The target is the large ribosomal subunit protein mL53 from Aspidochirotida, or possibly one domain of it.

Target sequence: MAKRAFEQVSLQFVKQIRLQFCPWEKSAKETRSFFSIIATNKVRETNPNCKFKTEVKHDGSTPQVLIEFDDGKKLLFKSEHLMCKEMVQKFTAIQQQKVAGAVNGGP

Starting binder: QHFPYEPTLAEAIAIGMAFLENQMPKGEYDRMEDYLAKKNLSEKERVKILLKELEKYVDEDTEDYVLGAFQTLKDYVNQ

Predicted starting complex, target first:
């Protein structure tokens, strides 16, 4: 069930999360919601070394969330057209694949 | 010691806006959001308005990451 994917978001194996957005605009609603989930103390404590970077844009640019994993792979959300739930589900699926790879003797 | 992380200004704005979206009546939030998005406001003016609304809802039971955002916004305005 996809709903159980929200029990605990983890930043394990995440090197960096970069947000590029205007935090004031309606088009950033889902991006703000996504950030609020990952910004909680509980989630940040899953990986204190994960770096958060933000760039404020007032030029009409659409919001973006770029997630870089420790293995160099990247996940880009063009978040204007995504629900927060969709972003969390996709992020968590990829993060859990990295967990499974580490257990099986991944690099 | 209720502020374990220091958010950036943009992060604090995002946290504060999301917090108010959950606290304010929807019509009131939408009107505030529309106003804050106007191009004729400076960033400092926007943050002052956000802080004024946040002060109505932030209390001792508010989660630490929200309190941290609130403090970052206050520090910015008072520079």
């Amino acid at each position: 069930m996809a709903k159980r994917a929200f029990e605990q978001v983890s930043l394990q194996f995440v090197k960096q999360i970069r947000l590029q957005f205007c935090p004031w605009e309606k088009s950033a609603k889902e991006t703000r919601s996504f950030f609020s989930i990952i910004a909680t103390n509980k989630v940040r404590e899953t990986n204190p070394n994960c770096k958060f970077k933000t760039e404020v844009k007032h030029d009409g640019s659409t919001p973006q969330v770029l997630i870089e994993f420790d293995d160099g792979k990247k996940l880009l959300f063009k978040s204007e057209h995504l629900m927060c739930k969709e972003m969390v589900q996709k992020f968590t699926a990829i993060q859990q694949q990295k967990v499974a790879g580490a257990v099986n003797g991944g690099p | 010691q209720h502020f374990p992380y220091e958010p950036t200004l943009a992060e604090a704005i995002a946290i504060g806006m999301a917090f108010l979206e959950n606290q304010m009546p929807k019509g009131e939030y939408d009107r505030m959001e529309d106003y804050l998005a106007k191009k004729n406001l400076s960033e400092k003016e926007r943050v002052k308005i956000l802080l004024k609304e946040l002060e109505k809802y932030v209390d001792e039971d508010t989660e630490d990451y929200v309190l941290g955002a609130f403090q970052t916004l206050k520090d910015y305005v008072n520079q």

Every structure and outcome here comes from computational prediction, with nothing measured at the bench.

## Positions 2 and 65

What do His2Asn and Tyr65His do together? They are predicted to strengthen binding, and this mutant becomes the incumbent. Binder residue 2 has no lasting contact either way, while His65, in helix 4, rests against the target's Ala39 and Thr40 as tyrosine did. The contacts don't explain the gain.

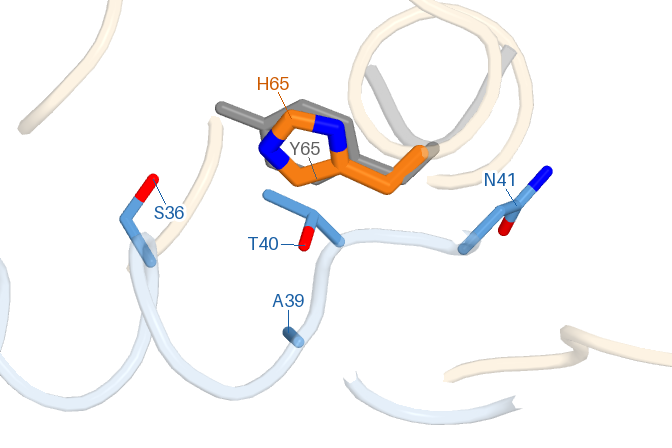
Tyr65His beside the target's Ser36, Ala39, Thr40 and Asn41, with the old side chain gray, the new one orange and target residues blue. Only one of the repeated predictions is pictured each time, with dashes for its possible hydrogen bonds; the description keeps to bonds found in a majority of the models.

## Position 13

How does Ile13Gln fare? Predicted affinity decreases sharply. Both side chains reach from helix 1 to the target's Pro23 and Trp24, but those rings probably suit a hydrocarbon better than an amide, which is costly to pull out of water.

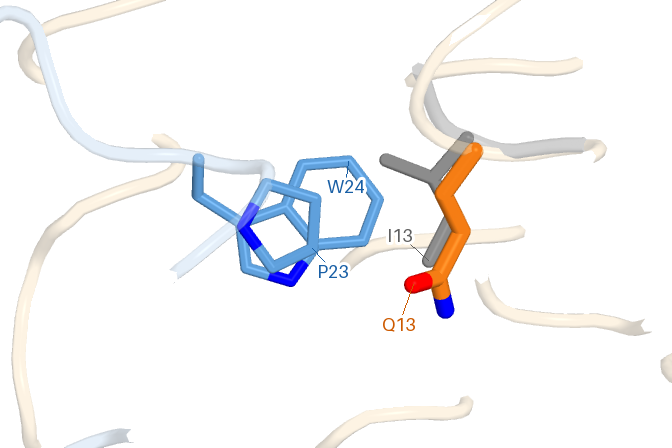
Ile13Gln with the target's Pro23 and Trp24.

## Positions 11 and 46

What about Glu11Gln with Arg46Lys? The mutant scores above the incumbent and takes its place. Gln11 keeps glutamate's contact with the target's Phe35 and adds a hydrogen bond to Thr54, while Lys46, like arginine, lies against the target's Trp24. Elsewhere, the binder's His65 gains a hydrogen bond to the backbone of target Ser36. A neutral amide may suit Phe35's neighborhood, though either replacement could be responsible.

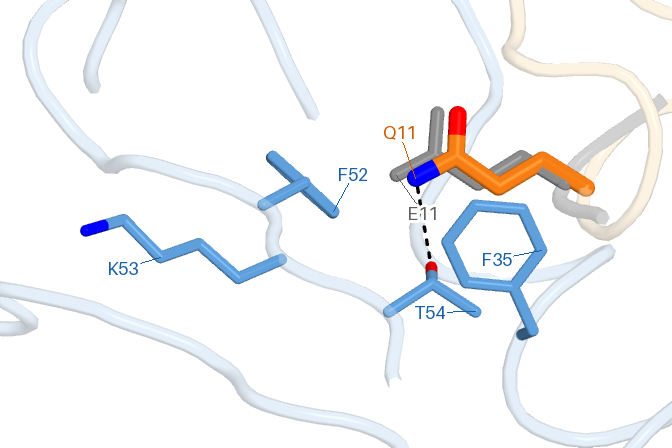
Glu11Gln near the target's Phe35, Phe52 and Thr54.

## Positions 17 and 65

What happens with Met17Lys and His65Phe? Binding is predicted to weaken greatly. Lys17 adds a hydrogen bond to the target's Trp24 backbone, but brings a positive charge close to its Arg32. Phe65 cannot make histidine's hydrogen bond to target Ser36. Both the repulsion and the missing bond are plausible causes.

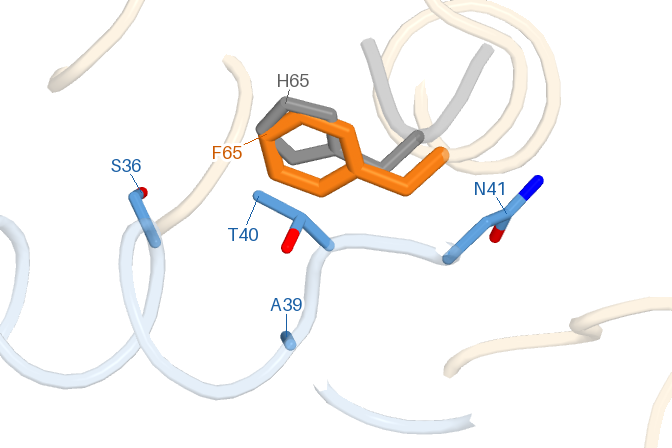
His65Phe beside the target's Ser36, Ala39, Thr40 and Asn41.

## Positions 18 and 50

How do Ala18Gln and Leu50Tyr compare with the incumbent? They score far below it. Ala18 only grazes the target, whereas glutamine presses against its Ser33 and Ser36. Tyr50 inherits leucine's contact with target Trp24. Binder contacts with the target's Lys26 and Lys29 fall away, suggesting that the added bulk disturbs the fit.

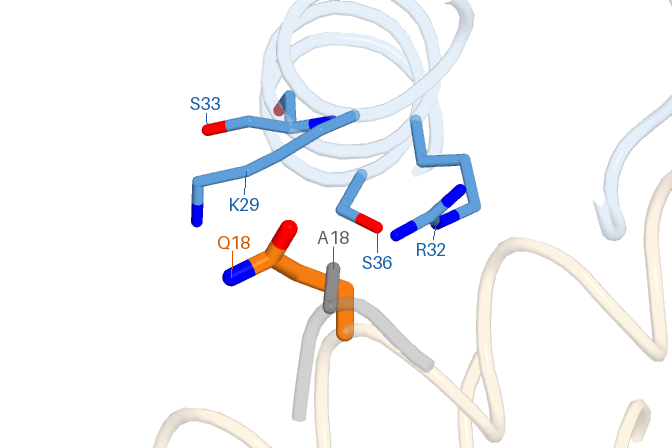
Ala18Gln facing the target's Arg32, Ser33 and Ser36.

## Positions 5 and 17

Do Tyr5Phe and Met17Leu make a difference? Predicted affinity hardly moves, so the incumbent stays. Phe5, in a loop, keeps tyrosine's contact with the target's Arg44 and also meets Phe35 and Ala39. Leu17 touches the target's Trp24 and Arg32 as methionine does, so another uncharged, greasy side chain seems acceptable there.

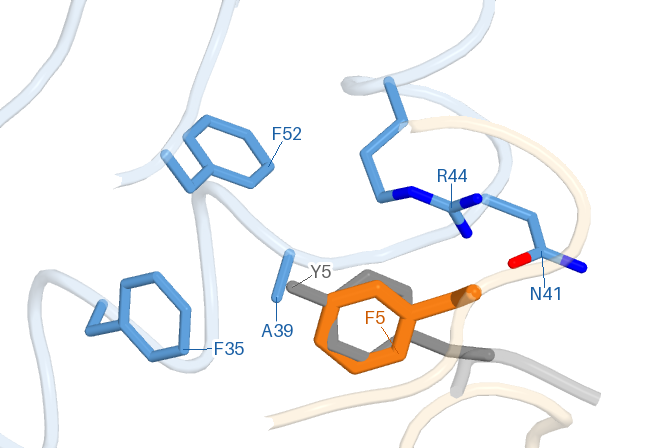
Tyr5Phe near the target's Phe35, Ala39 and Arg44.

## Position 34

What is the effect of Asp34Ser? It is predicted to be harmless, though no improvement. Aspartate in helix 2 forms a salt bridge with the target's Lys26, which serine only brushes. That bridge apparently adds little, perhaps because water competes for both charges.

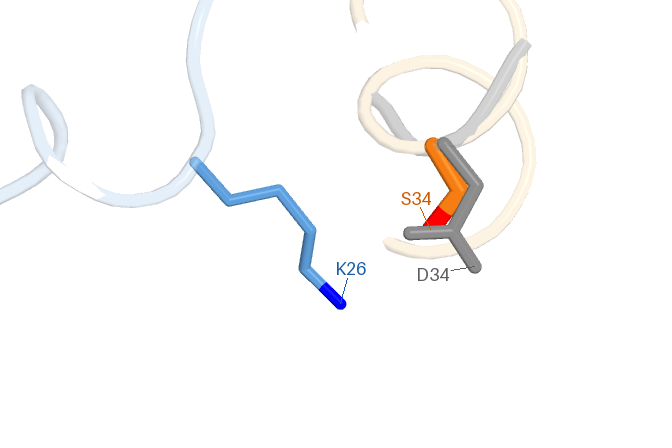
Asp34Ser beside the target's Lys26.

## Positions 36 and 46

Where do Leu36Gln and Lys46Leu lead? To a steep fall in predicted affinity. Both positions still touch the target's Trp24, and Leu46 also reaches Pro23, but the binder's Ile13 loses both rings and meets target Val56 instead. A polar Gln36 may spoil the hydrophobic cradle around the tryptophan, although Leu46 could equally drive the shift.

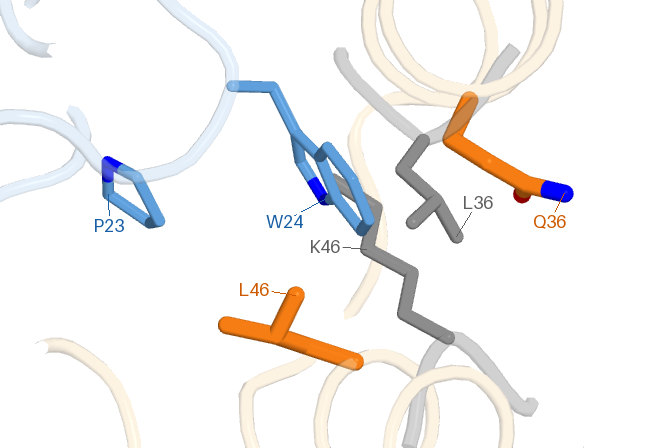
Leu36Gln and Lys46Leu around the target's Pro23 and Trp24.

## Positions 21 and 36

And Glu21Met with Leu36Phe? This mutant scores about level with the incumbent. Met21 still touches the target's Lys29 but gives up glutamate's salt bridge, which appears dispensable. Phe36 takes over leucine's contact with target Trp24, consistent with a position that accepts different hydrophobic shapes.

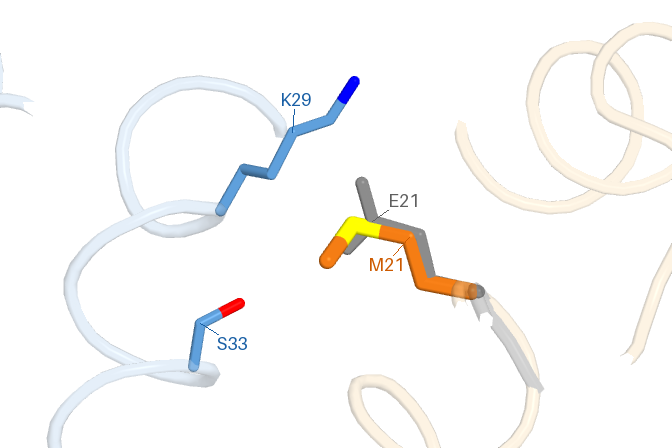
Glu21Met near the target's Lys29 and Ser33.

## Position 21

What does Glu21Arg do on its own? Predicted affinity increases, making this the new incumbent. Arginine stays against the target's Lys29, but trades that salt bridge for one with Glu30 and a hydrogen bond to Ser33. The binder's Asp30 and Glu33 now pair with Lys29. The long, positive side chain seems to reach new partners while leaving the lysine to other acids.

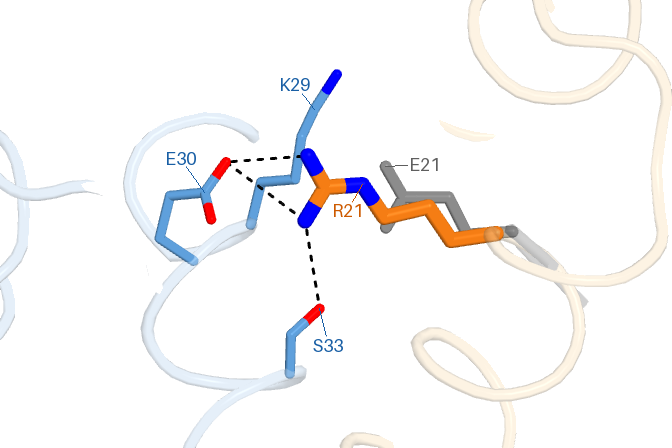
Glu21Arg with the target's Lys29, Glu30 and Ser33.

## Positions 18 and 37

How does the binder respond to Ala18Val and Ala37Leu? The pair is predicted to be very harmful. Val18 leans more firmly on the target's Arg32 and Ser36, and Leu37 extends beyond its Lys26 to Trp24 and Glu25. Meanwhile, the binder's Arg21 loses its salt bridge and Tyr29 its hydrogen bond to target Arg32. One or both alanines may be needed for a close approach.

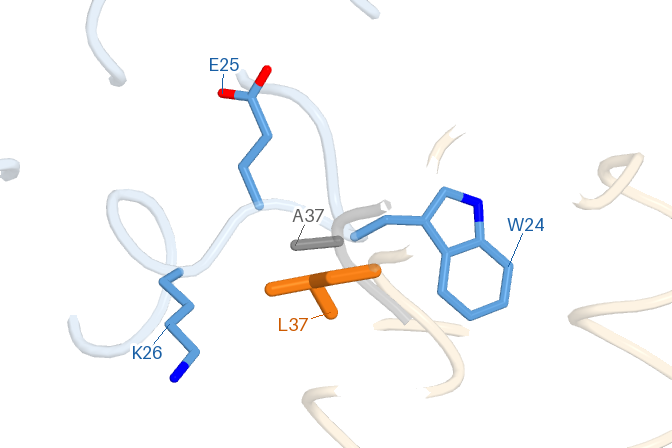
Ala37Leu beside the target's Trp24, Glu25 and Lys26.

## Positions 5 and 63

What comes of Tyr5Leu and Glu63Asp? Predicted binding is essentially unchanged. Leu5 retains contact with the target's Arg44 but not Ala39, and binder loop residue 63 has no stable partner in either form. An aromatic ring looks optional at position 5.

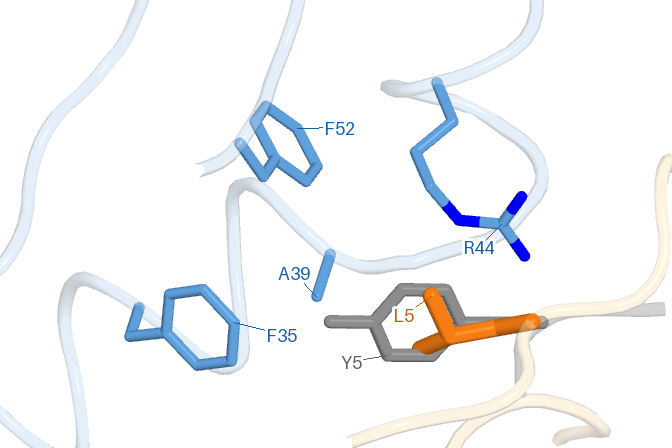
Tyr5Leu near the target's Phe35, Ala39 and Arg44.

## Positions 14 and 15

How about Ala14Glu with Ile15Leu? They are predicted to weaken binding severely. Glu14 gains a salt bridge with the target's Arg32, but places a charge against its Phe21 and Phe35. Leu15 keeps isoleucine's contacts, while the binder's Tyr29 and His65 lose hydrogen bonds. A large acid in alanine's space is the likelier cause, though it is not tested alone.

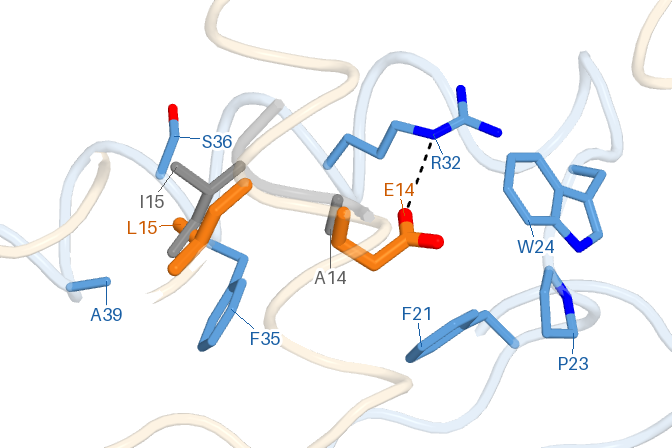
Ala14Glu and Ile15Leu facing the target's Phe21, Arg32, Phe35 and Ser36.

## Position 10

Does Ala10Ser matter? The mutant scores much like the incumbent. Where alanine only skims the target, serine forms a hydrogen bond to its Thr54. The binder's Gln11 loses its own bond to that threonine, so the changes may cancel.

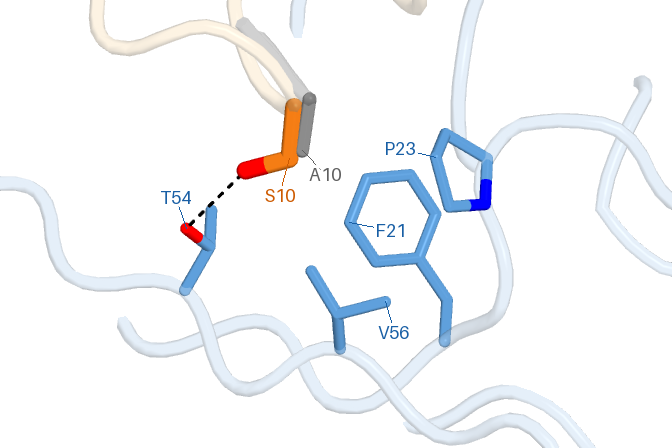
Ala10Ser near the target's Phe21, Pro23, Thr54 and Val56.

## Positions 5 and 30

What do Tyr5Phe and Asp30Glu bring? Together they are predicted to be neutral. Phe5 preserves contact with the target's Ala39 and Arg44, and the binder's Glu30 preserves the salt bridge to target Lys29. Neither the hydroxyl nor the acid's length seems important.

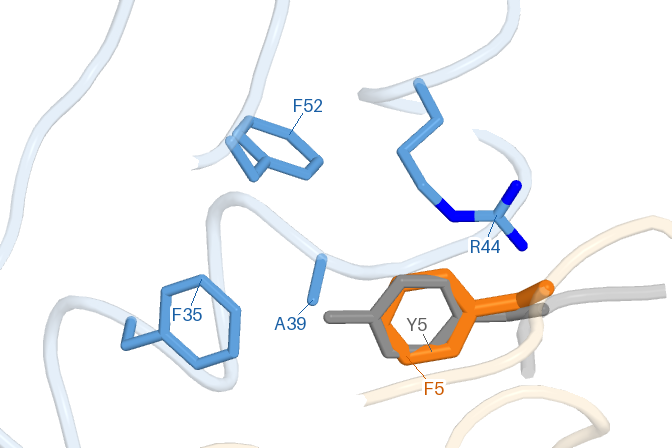
Tyr5Phe beside the target's Phe35, Ala39 and Arg44.

## Position 1

Does Gln1Asp affect the interface? Predicted affinity stays about the same. The binder's first residue has no persistent target contact before or after. Its Asp64 loses a hydrogen bond to target Asn41, with no evident cost.

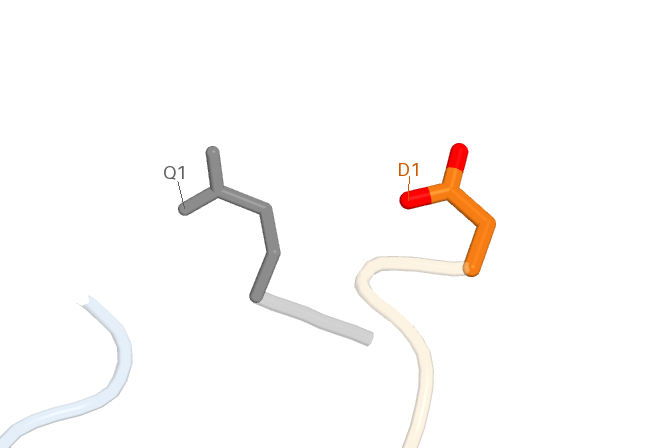
Gln1Asp, with the old binder laid onto the new pose and no target residue close enough to draw.

## Positions 2 and 17

What follows from Asn2Gln and Met17Arg? The mutant scores far below the incumbent. Binder residue 2 loses only a faint contact. Arg17 forms hydrogen bonds to the backbone of the target's Pro23 and Trp24, but puts its charge near target Arg32, which loses its bond to the binder's Tyr29. The similar outcome with Lys17 points to charge repulsion.

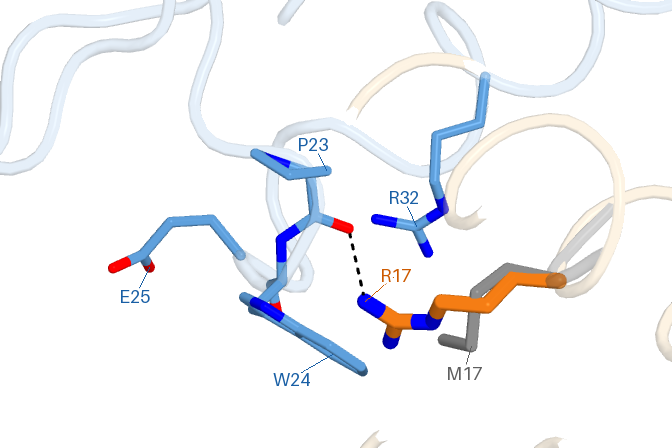
Met17Arg with the target's Pro23, Trp24 and Arg32.

## What the target wants

The best design carries His2Asn, Glu11Gln, Glu21Arg, Arg46Lys and Tyr65His. It scores far above the start, with a confidently predicted interface.

Final binder: QNFPYEPTLAQAIAIGMAFLRNQMPKGEYDRMEDYLAKKNLSEKEKVKILLKELEKYVDEDTEDHVLGAFQTLKDYVNQ

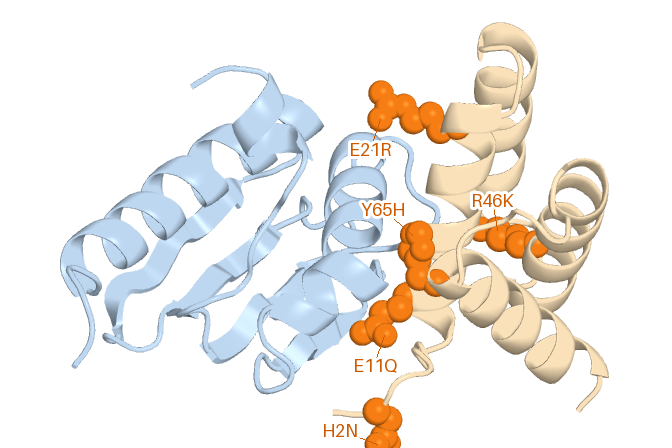
The final complex, with the target pale blue, the binder pale orange and side chains that differ from the start as orange spheres.

The predictions favor a largely hydrophobic cradle for the target's Trp24, built from the binder's Ile13, Leu36, Val47 and Leu50, with Lys46 alongside. Glutamine is disfavored at position 13, and possibly at 36.

Along the target's helix, they favor arginine at binder position 21 to reach Glu30 and Ser33, with binder acids at 30 and 33 meeting Lys29. The binder's Gln11 and Ile15 cover target Phe35, and its His65 offers hydrogen bonding to Ser36, although Gln11 and His65 each arrive with a second replacement. Binder positions 1, 5, 10, 34 and 63 tolerate the changes tried.

Judging from paired replacements, the things to avoid are positive charge at binder position 17, beside the target's Arg32, and larger side chains in place of the binder's Ala14, Ala18 and Ala37. Extra contacts at those sites come with much weaker predicted binding.